# Nanobody mutations at the PqqD interface

The target is coenzyme PQQ synthesis protein D (PqqD) from Bacteroidota.

Target sequence: MKIREEFKVREMAGEHVIVMPGRGGAADMTRIVSLNPSSMYLWEKLRGREFTAADAALLLTERYEVDADTARKDAGRWIASLAECGIVEE

Starting nanobody, numbered sequentially along the chain: EVQLVESGGGLVKPGGSLRLSCAASGFTFSDYIMAWFRQAPGKEREFVSAILRRGGILYVDSVKGRFTISRDNAKNSLYLQMNSLRAEDTAVYYCAAQKNSIGFEPPKEYWGQGTLVTVSS

The predicted pose of the binder on its target:
Amino acid sequence: MKIREEFKVREMAGEHVIVMPGRGGAADMTRIVSLNPSSMYLWEKLRGREFTAADAALLLTERYEVDADTARKDAGRWIASLAECGIVEE
Amino acid sequence: EVQLVESGGGLVKPGGSLRLSCAASGFTFSDYIMAWFRQAPGKEREFVSAILRRGGILYVDSVKGRFTISRDNAKNSLYLQMNSLRAEDTAVYYCAAQKNSIGFEPPKEYWGQGTLVTVSS
Repeated sequence: MKIREEFKVREMAGEHVIVMPGRGGAADMTRIVSLNPSSMYLWEKLRGREFTAADAALLLTERYEVDADTARKDAGRWIASLAECGIVEE
Repeated sequence: EVQLVESGGGLVKPGGSLRLSCAASGFTFSDYIMAWFRQAPGKEREFVSAILRRGGILYVDSVKGRFTISRDNAKNSLYLQMNSLRAEDTAVYYCAAQKNSIGFEPPKEYWGQGTLVTVSS
């Protein structure tokens, strides 16, 4: 899977957000989606490349004191969140 | 029992001003991104402005320099100061609260019932 190129993270007052383009253009900017520090870490490491849930889980274990099972669950939730927003492909 | 209650709408002439308020209850206000949307007759709801949890502010281009969003976390209130109003600003204005974070929790979104703003000569 890969993060879609059209999505950009904006930093505003110490928050990281994606302003979701509506599927019908600016009229559908109904979502402002925030990324917490761990989501930003995964985003920065994985943007521009193809990755798997296992890749994201490994990155979490490299940065955080988290066991492999917890990292796998958290990576799966992160990917599911991106997929629900239409941010990832494949 | 989440509630968002807008007030301050009304009839105003072009060039006039209105101040909208949104009173929130039933959730931790400071954890939410607060926003204003509007829906003109026969049109889809459109984004107007948002204020982020730490004070970052967004406006749609058509209202920049005329509208000012603010929040008061102690009063659980969101405001929209609307100056230099135009006929195209005529719409029902909705308060929205969004907790839409990429990560480990599902998104949450709440909407008010709206307040009508009419700008007419």

Every structure and outcome here is computed, and none is measured.

## The three CDRs

Step 1. Ile33Val, in CDR1, would impair recognition of the target. True?

Result: Not true; predicted recognition improves, and this variant becomes the parent, the design that further mutations build on. Valine rests against target Ile32 as isoleucine does, while binder Phe37 gains contact with target Met29. The smaller side chain may let the surfaces settle closer.

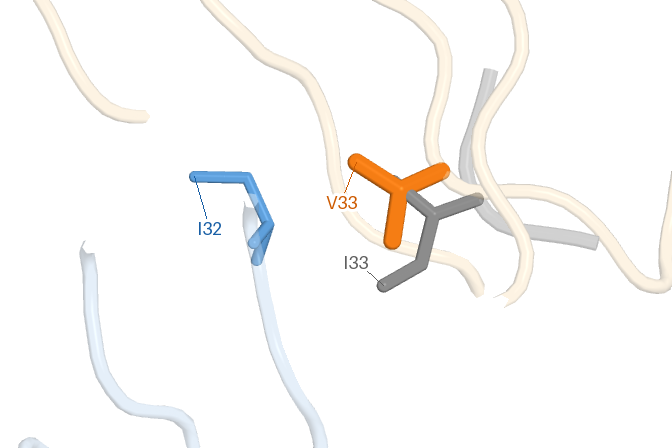
Ile33Val beside target Ile32, with the old side chain gray, the new one orange and target residues blue. Dashes in these pictures mark polar contacts in a single prediction; the text goes by what most predictions agree on, which may be fewer bonds.

Step 2. Does Glu109Leu, in CDR3, strengthen the binder's hold on the target?

Result: No, predicted binding gets far weaker, so the parent stays. Glutamate only grazes target Arg31, yet with leucine the binder cannot be placed reliably. Losing a favorable charge might contribute, but so light a contact explains little.

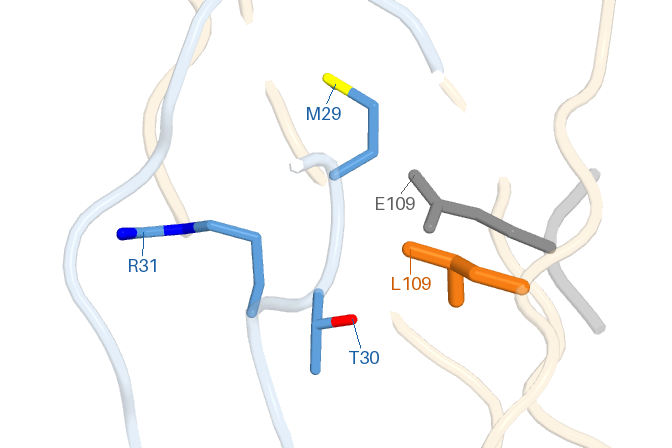
Glu109Leu near target Met29, Thr30 and Arg31.

Step 3. Arg53Asn, in CDR2: keep or toss?

Result: Toss; modelled binding worsens. Arginine forms a salt bridge and a backbone hydrogen bond with target Glu15, and also bonds to target Ser34. Asparagine is shorter and uncharged, but its complex is too uncertain to show what is lost.

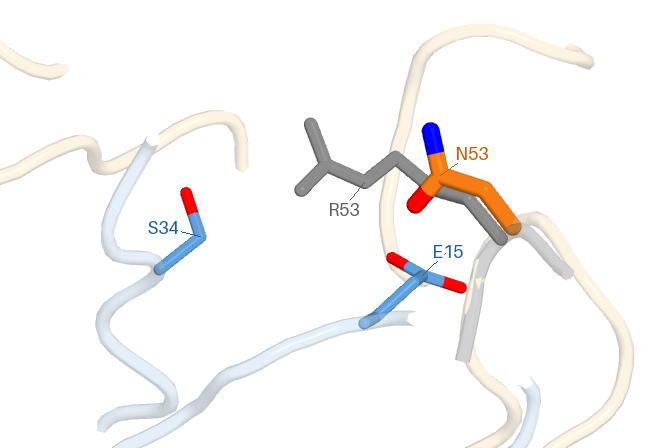
Arg53Asn with target Glu15 and Ser34.

Step 4. How does Gly103Ser, in CDR3, look for binding?

Result: Poor; predicted binding deteriorates, and glycine stays. The backbone hydrogen bond to target Ser81 survives, but neighboring binder Phe104 loses its packing against target Asn36. Even a small side chain may shift the loop here.

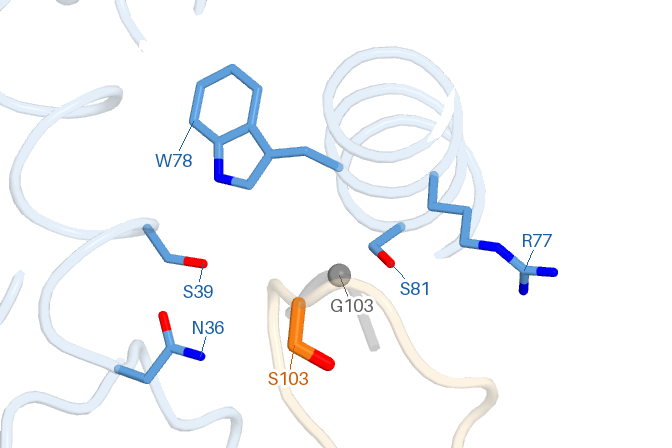
Gly103Ser among target Asn36, Trp78 and Ser81.

## Along the target's Thr30–Asn36 stretch

Step 5. Gln98Tyr, in CDR3, would impair recognition. True?

Result: True; recognition is predicted to suffer badly, so glutamine remains. It hydrogen-bonds to the backbone of target Thr30 and Ile32, whereas tyrosine leaves no dependable binding arrangement. A bulky ring probably cannot reproduce those bonds.

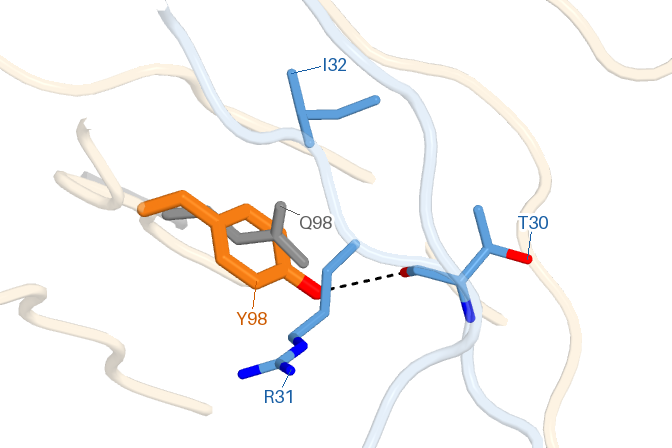
Gln98Tyr beside target Thr30, Arg31 and Ile32.

Step 6. Does Asn100Ile, in CDR3, strengthen the binder's hold?

Result: Yes, computed binding strengthens, giving a new parent. Isoleucine keeps asparagine's contact with target Val33 and its backbone pairing with Ser34, and adds packing against Arg31. A branched hydrocarbon plausibly suits the valine and the nonpolar stem of the arginine.

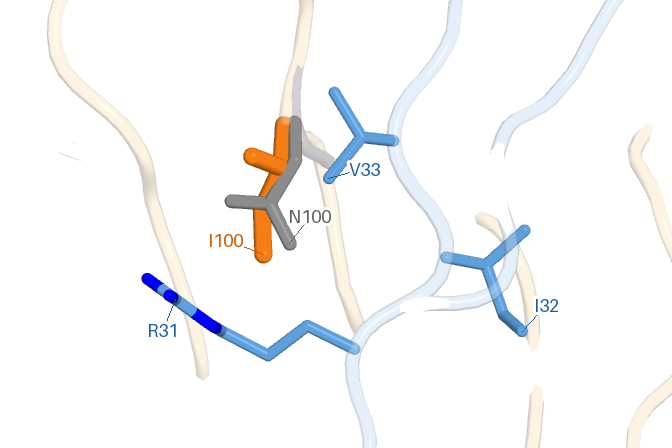
Asn100Ile against target Arg31, Ile32 and Val33.

Step 7. Arg53Tyr, in CDR2: keep or toss?

Result: Toss; predicted binding worsens sharply. Tyrosine lies against target Glu15 without arginine's polar bonds to Glu15 and Ser34, and binder Leu52 comes away from target Met12. The ring may disturb the packing next door.

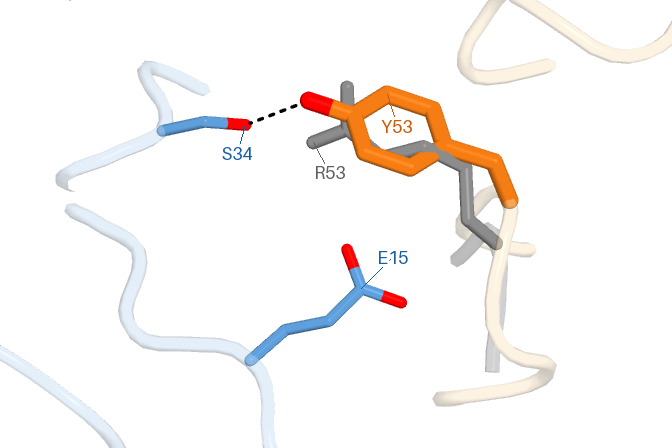
Arg53Tyr with target Glu15 and Ser34.

Step 8. How does Phe104Gln, in CDR3, look for binding?

Result: Promising; modelled binding improves, and the mutation joins the parent. Phenylalanine leans on target Asn36, while glutamine only brushes Asn36 and Ser81. The contacts do not explain the gain, though glutamine may suit these polar surroundings better.

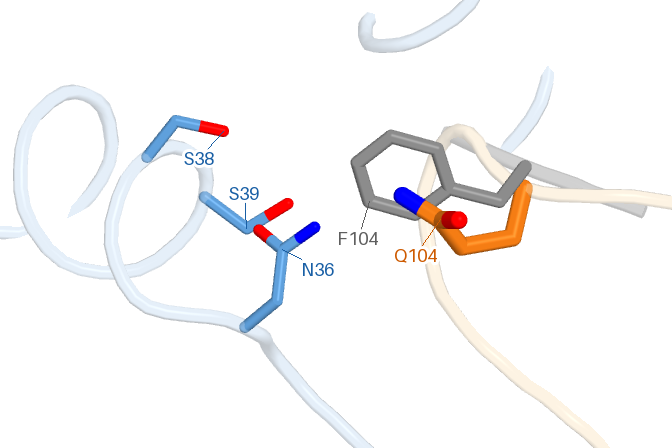
Phe104Gln near target Asn36, Ser38 and Ser39.

Step 9. Ile100Pro, in CDR3, would impair recognition. True?

Result: True; predicted recognition falls steeply, and isoleucine stays. It contacts target Arg31 and Val33 and pairs with the Ser34 backbone, while proline yields no trustworthy complex. Proline lacks a backbone NH and constrains the chain, which probably disrupts that pairing.

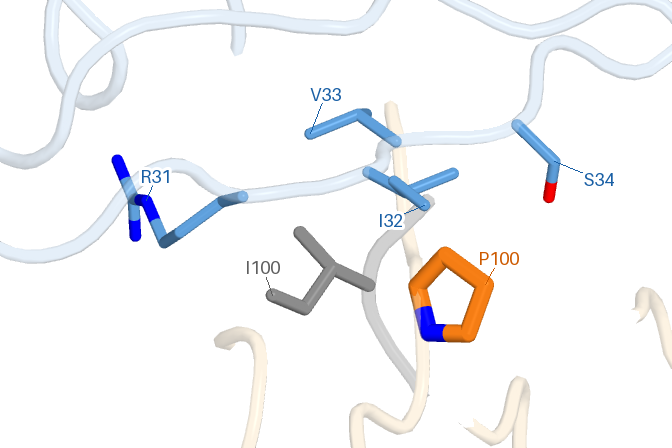
Ile100Pro along target Arg31, Ile32, Val33 and Ser34.

## CDR2 and the target's Met12 patch

Step 10. Does Leu58Asn strengthen the binder's hold?

Result: No, computed binding gets much weaker, and the parent stands. Leucine's packing against target Met12 gives way to a hydrogen bond with target Arg10. That bond apparently cannot make up for the lost hydrophobic contact.

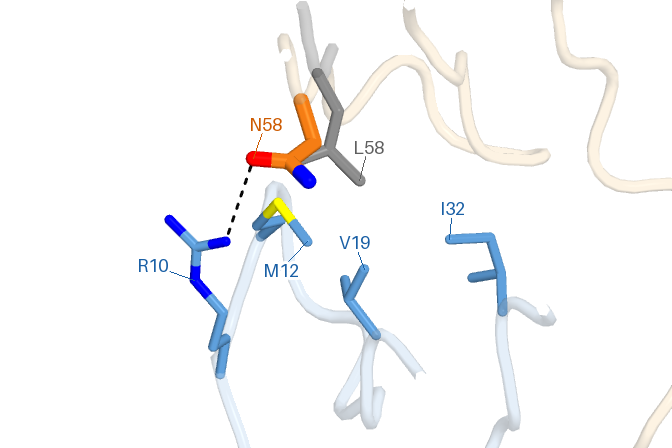
Leu58Asn near target Arg10 and Met12.

Step 11. Leu52Asn: keep or toss?

Result: Toss; predicted binding worsens. Leucine covers target Met12, Glu15, Val17 and Ile32. Asparagine still touches Met12 and hydrogen-bonds to its backbone and to Glu15, but leaves Val17 and Ile32, while binder Arg53 loses its bonds to Glu15. New packing by framework Phe37 and Phe47 does not compensate, suggesting that this spot needs a hydrophobic side chain.

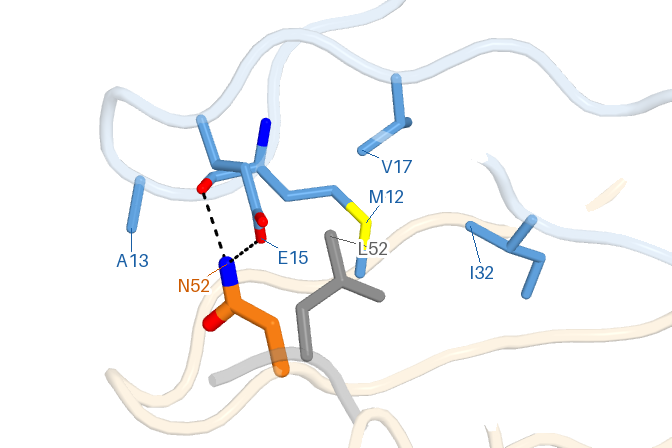
Leu52Asn among target Met12, Glu15, Val17 and Ile32.

Step 12. How does Leu58Gly look for binding?

Result: Very poor; modelled binding deteriorates greatly, so leucine remains. Glycine scarcely reaches target Met12, against which leucine packs. As with asparagine, losing nonpolar cover on the methionine is the likely cost.

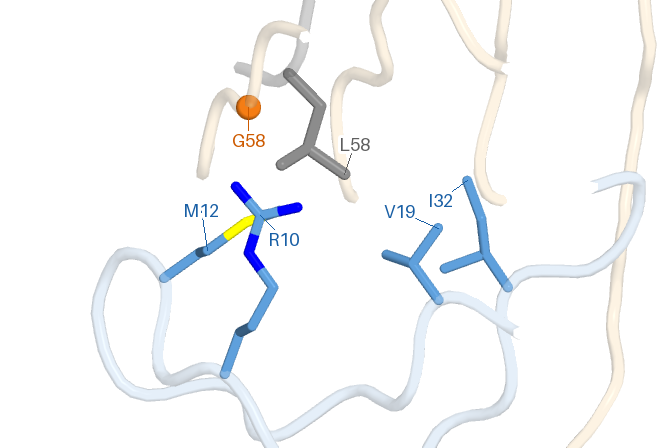
Leu58Gly near target Met12, Val19 and Ile32.

Step 13. Leu58Phe would impair recognition. True?

Result: True; predicted recognition declines, and the parent is kept. The ring retains target Met12 and also reaches Arg10, Val17 and Val19. However, binder Leu52 loses target Ile32, and binder Glu109 loses a salt bridge with target Arg31. Extra bulk may gain local contact at the expense of fit elsewhere.

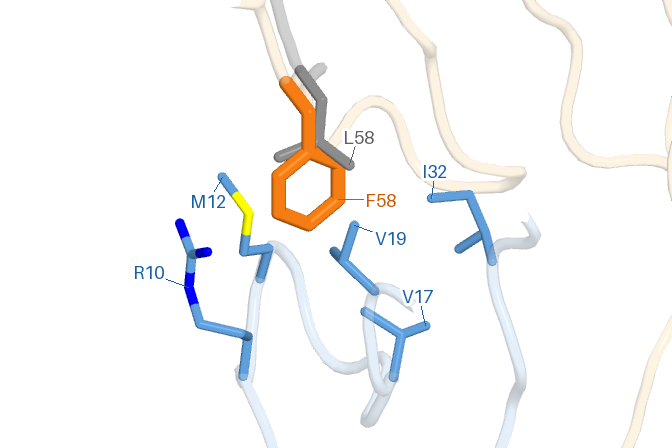
Leu58Phe against target Arg10, Met12, Val17 and Val19.

Step 14. Does Arg53Pro strengthen the binder's hold?

Result: No, predicted binding stays roughly where it was, and the parent keeps arginine. Proline trades the polar bonds to target Glu15 and Ser34 for packing against Glu15. Meanwhile binder Gln98 gains contact with target Arg31, and binder Ile100 and Ser101 gain hydrogen bonds to Ser34. These may compensate, so the salt bridge appears replaceable.

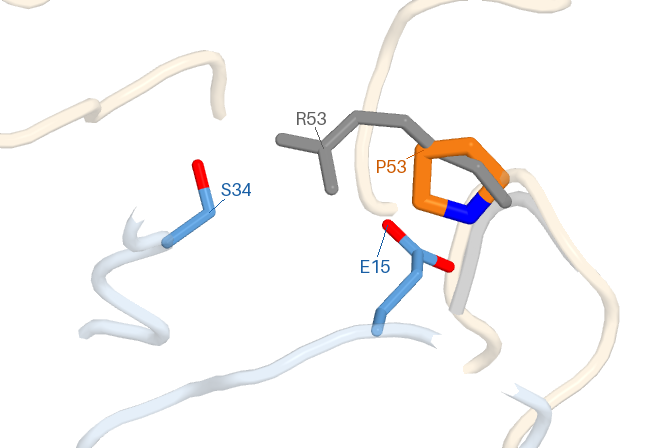
Arg53Pro with target Glu15 and Ser34.

## CDR3 between the target's strand and helices

Step 15. Ile102Leu: keep or toss?

Result: Either; computed binding is essentially unaffected, and isoleucine stays. Leucine loses target Trp78 but preserves the packing with Val33, Leu35, Ser81 and Leu82 and the backbone bonds to Ser34 and Ser39. This largely hydrophobic pocket seems to accept either shape.

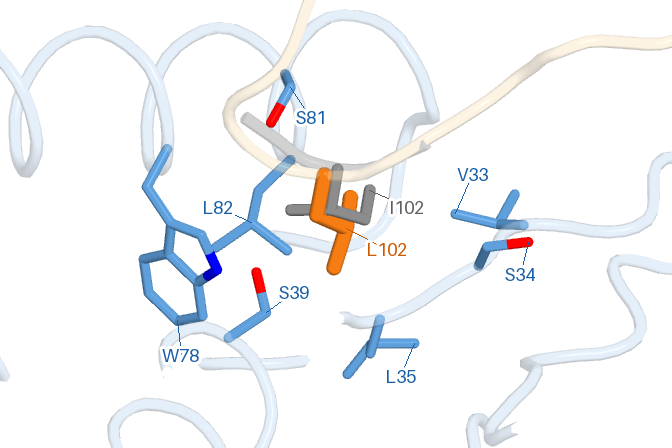
Ile102Leu among target Val33, Leu35, Trp78 and Leu82.

Step 16. How does Gly103Lys look for binding?

Result: Poor; predicted binding deteriorates, so the mutation is dropped. Lysine retains the backbone bond to target Ser81, bonds to Ser38 and lies along Arg77 and Trp78. Binder Ser101 gains contact with target Ser34, but binder Ile102 loses its bond to target Ser39. Together with the serine result, this suggests that the loop sits best with glycine.

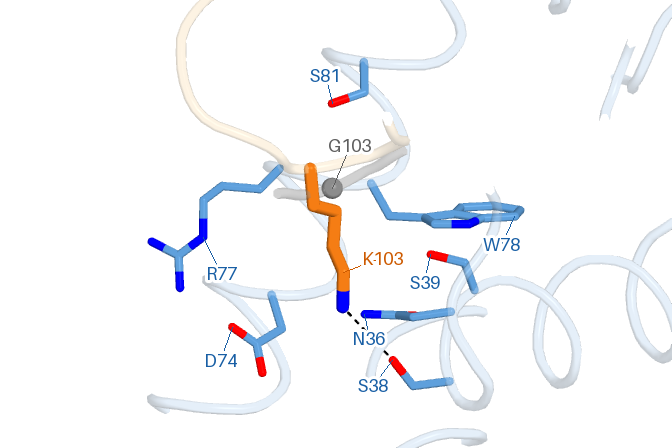
Gly103Lys beside target Ser38, Arg77, Trp78 and Ser81.

Step 17. Ser101Asp would impair recognition. True?

Result: Not true; recognition is expected to improve, and this becomes the parent. Serine skims target Ser34 and Ser81, aspartate skims only Ser34, and binder Ile102 loses its backbone bond to target Ser39. These contacts leave the improvement unexplained.

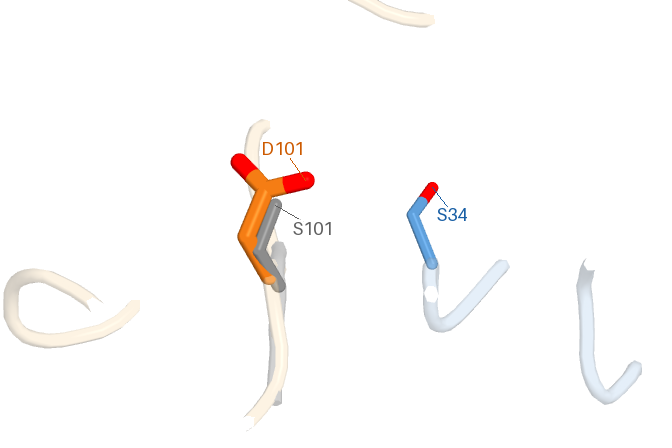
Ser101Asp beside target Ser34.

## The edges of the interface

Step 18. Does Gly56Val, in CDR2, strengthen the binder's hold?

Result: No, modelled binding gets weaker, and glycine stays. It lightly touches target Met12 and Ala13, whereas valine presses against Met12. Binder Ile102 regains its bond to target Ser39, but binder Leu52 loses Met12 and binder Arg53 loses its backbone bond to target Glu15. Valine may crowd its CDR2 neighbors.

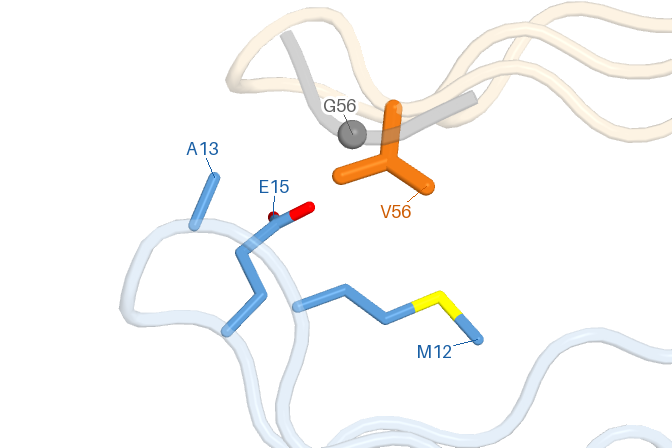
Gly56Val near target Met12, Ala13 and Glu15.

Step 19. Glu109Pro, in CDR3: keep or toss?

Result: Either; predicted binding is about the same, and the parent is retained. Glutamate makes glancing contact with target Met29 and Arg31, while proline settles against Met29. Binder Gln98 gains packing with Met29 and Arg31, and binder Leu58 with target Val19. The negative charge thus seems dispensable, so its loss alone cannot explain the leucine result.

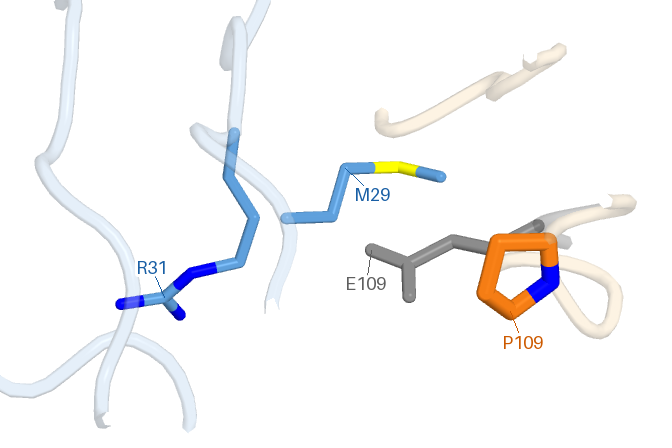
Glu109Pro beside target Met29 and Arg31.

## The whole interface

The best design comes from step 17 and carries Ile33Val, Asn100Ile, Ser101Asp and Phe104Gln. Its predicted binding is far better than that of the starting nanobody, and its interface is modelled with confidence.

Final sequence: EVQLVESGGGLVKPGGSLRLSCAASGFTFSDYVMAWFRQAPGKEREFVSAILRRGGILYVDSVKGRFTISRDNAKNSLYLQMNSLRAEDTAVYYCAAQKIDIGQEPPKEYWGQGTLVTVSS

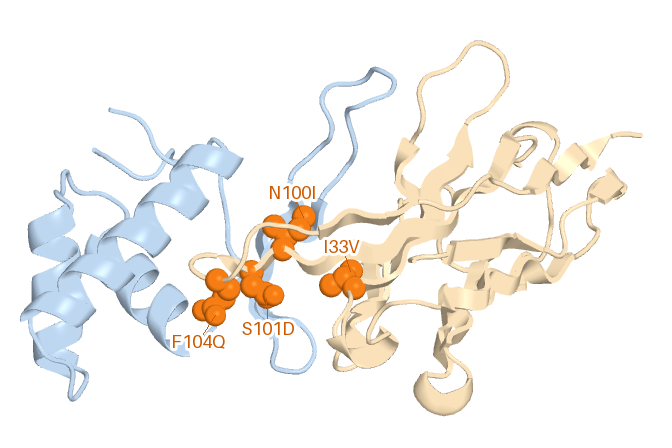
The final complex, with the target pale blue, the binder pale orange and side chains that differ from the start as orange spheres.

What does PqqD want from a binder?

The predictions favor a CDR3 that hydrogen-bonds to the target's backbone, through Gln98 at target Thr30 and Ile32 and through the main chain of residues 100 and 102 at target Ser34. They favor isoleucine at binder position 100 and isoleucine or leucine at 102, alongside aspartate at 101, glycine at 103 and glutamine at 104.

In CDR2, they favor leucines at 52 and 58 over target Met12, with glycine at 56 and arginine or proline at 53 beside target Glu15. In CDR1, a compact valine at 33 suits target Ile32.

They disfavor asparagine at binder positions 52, 53 and 58, glycine or phenylalanine at 58, tyrosine at 53 or 98, proline at 100, leucine at 109, and the side chains tried at 56 and 103. Extra contacts at one position often come with weaker predicted binding when established contacts are lost elsewhere.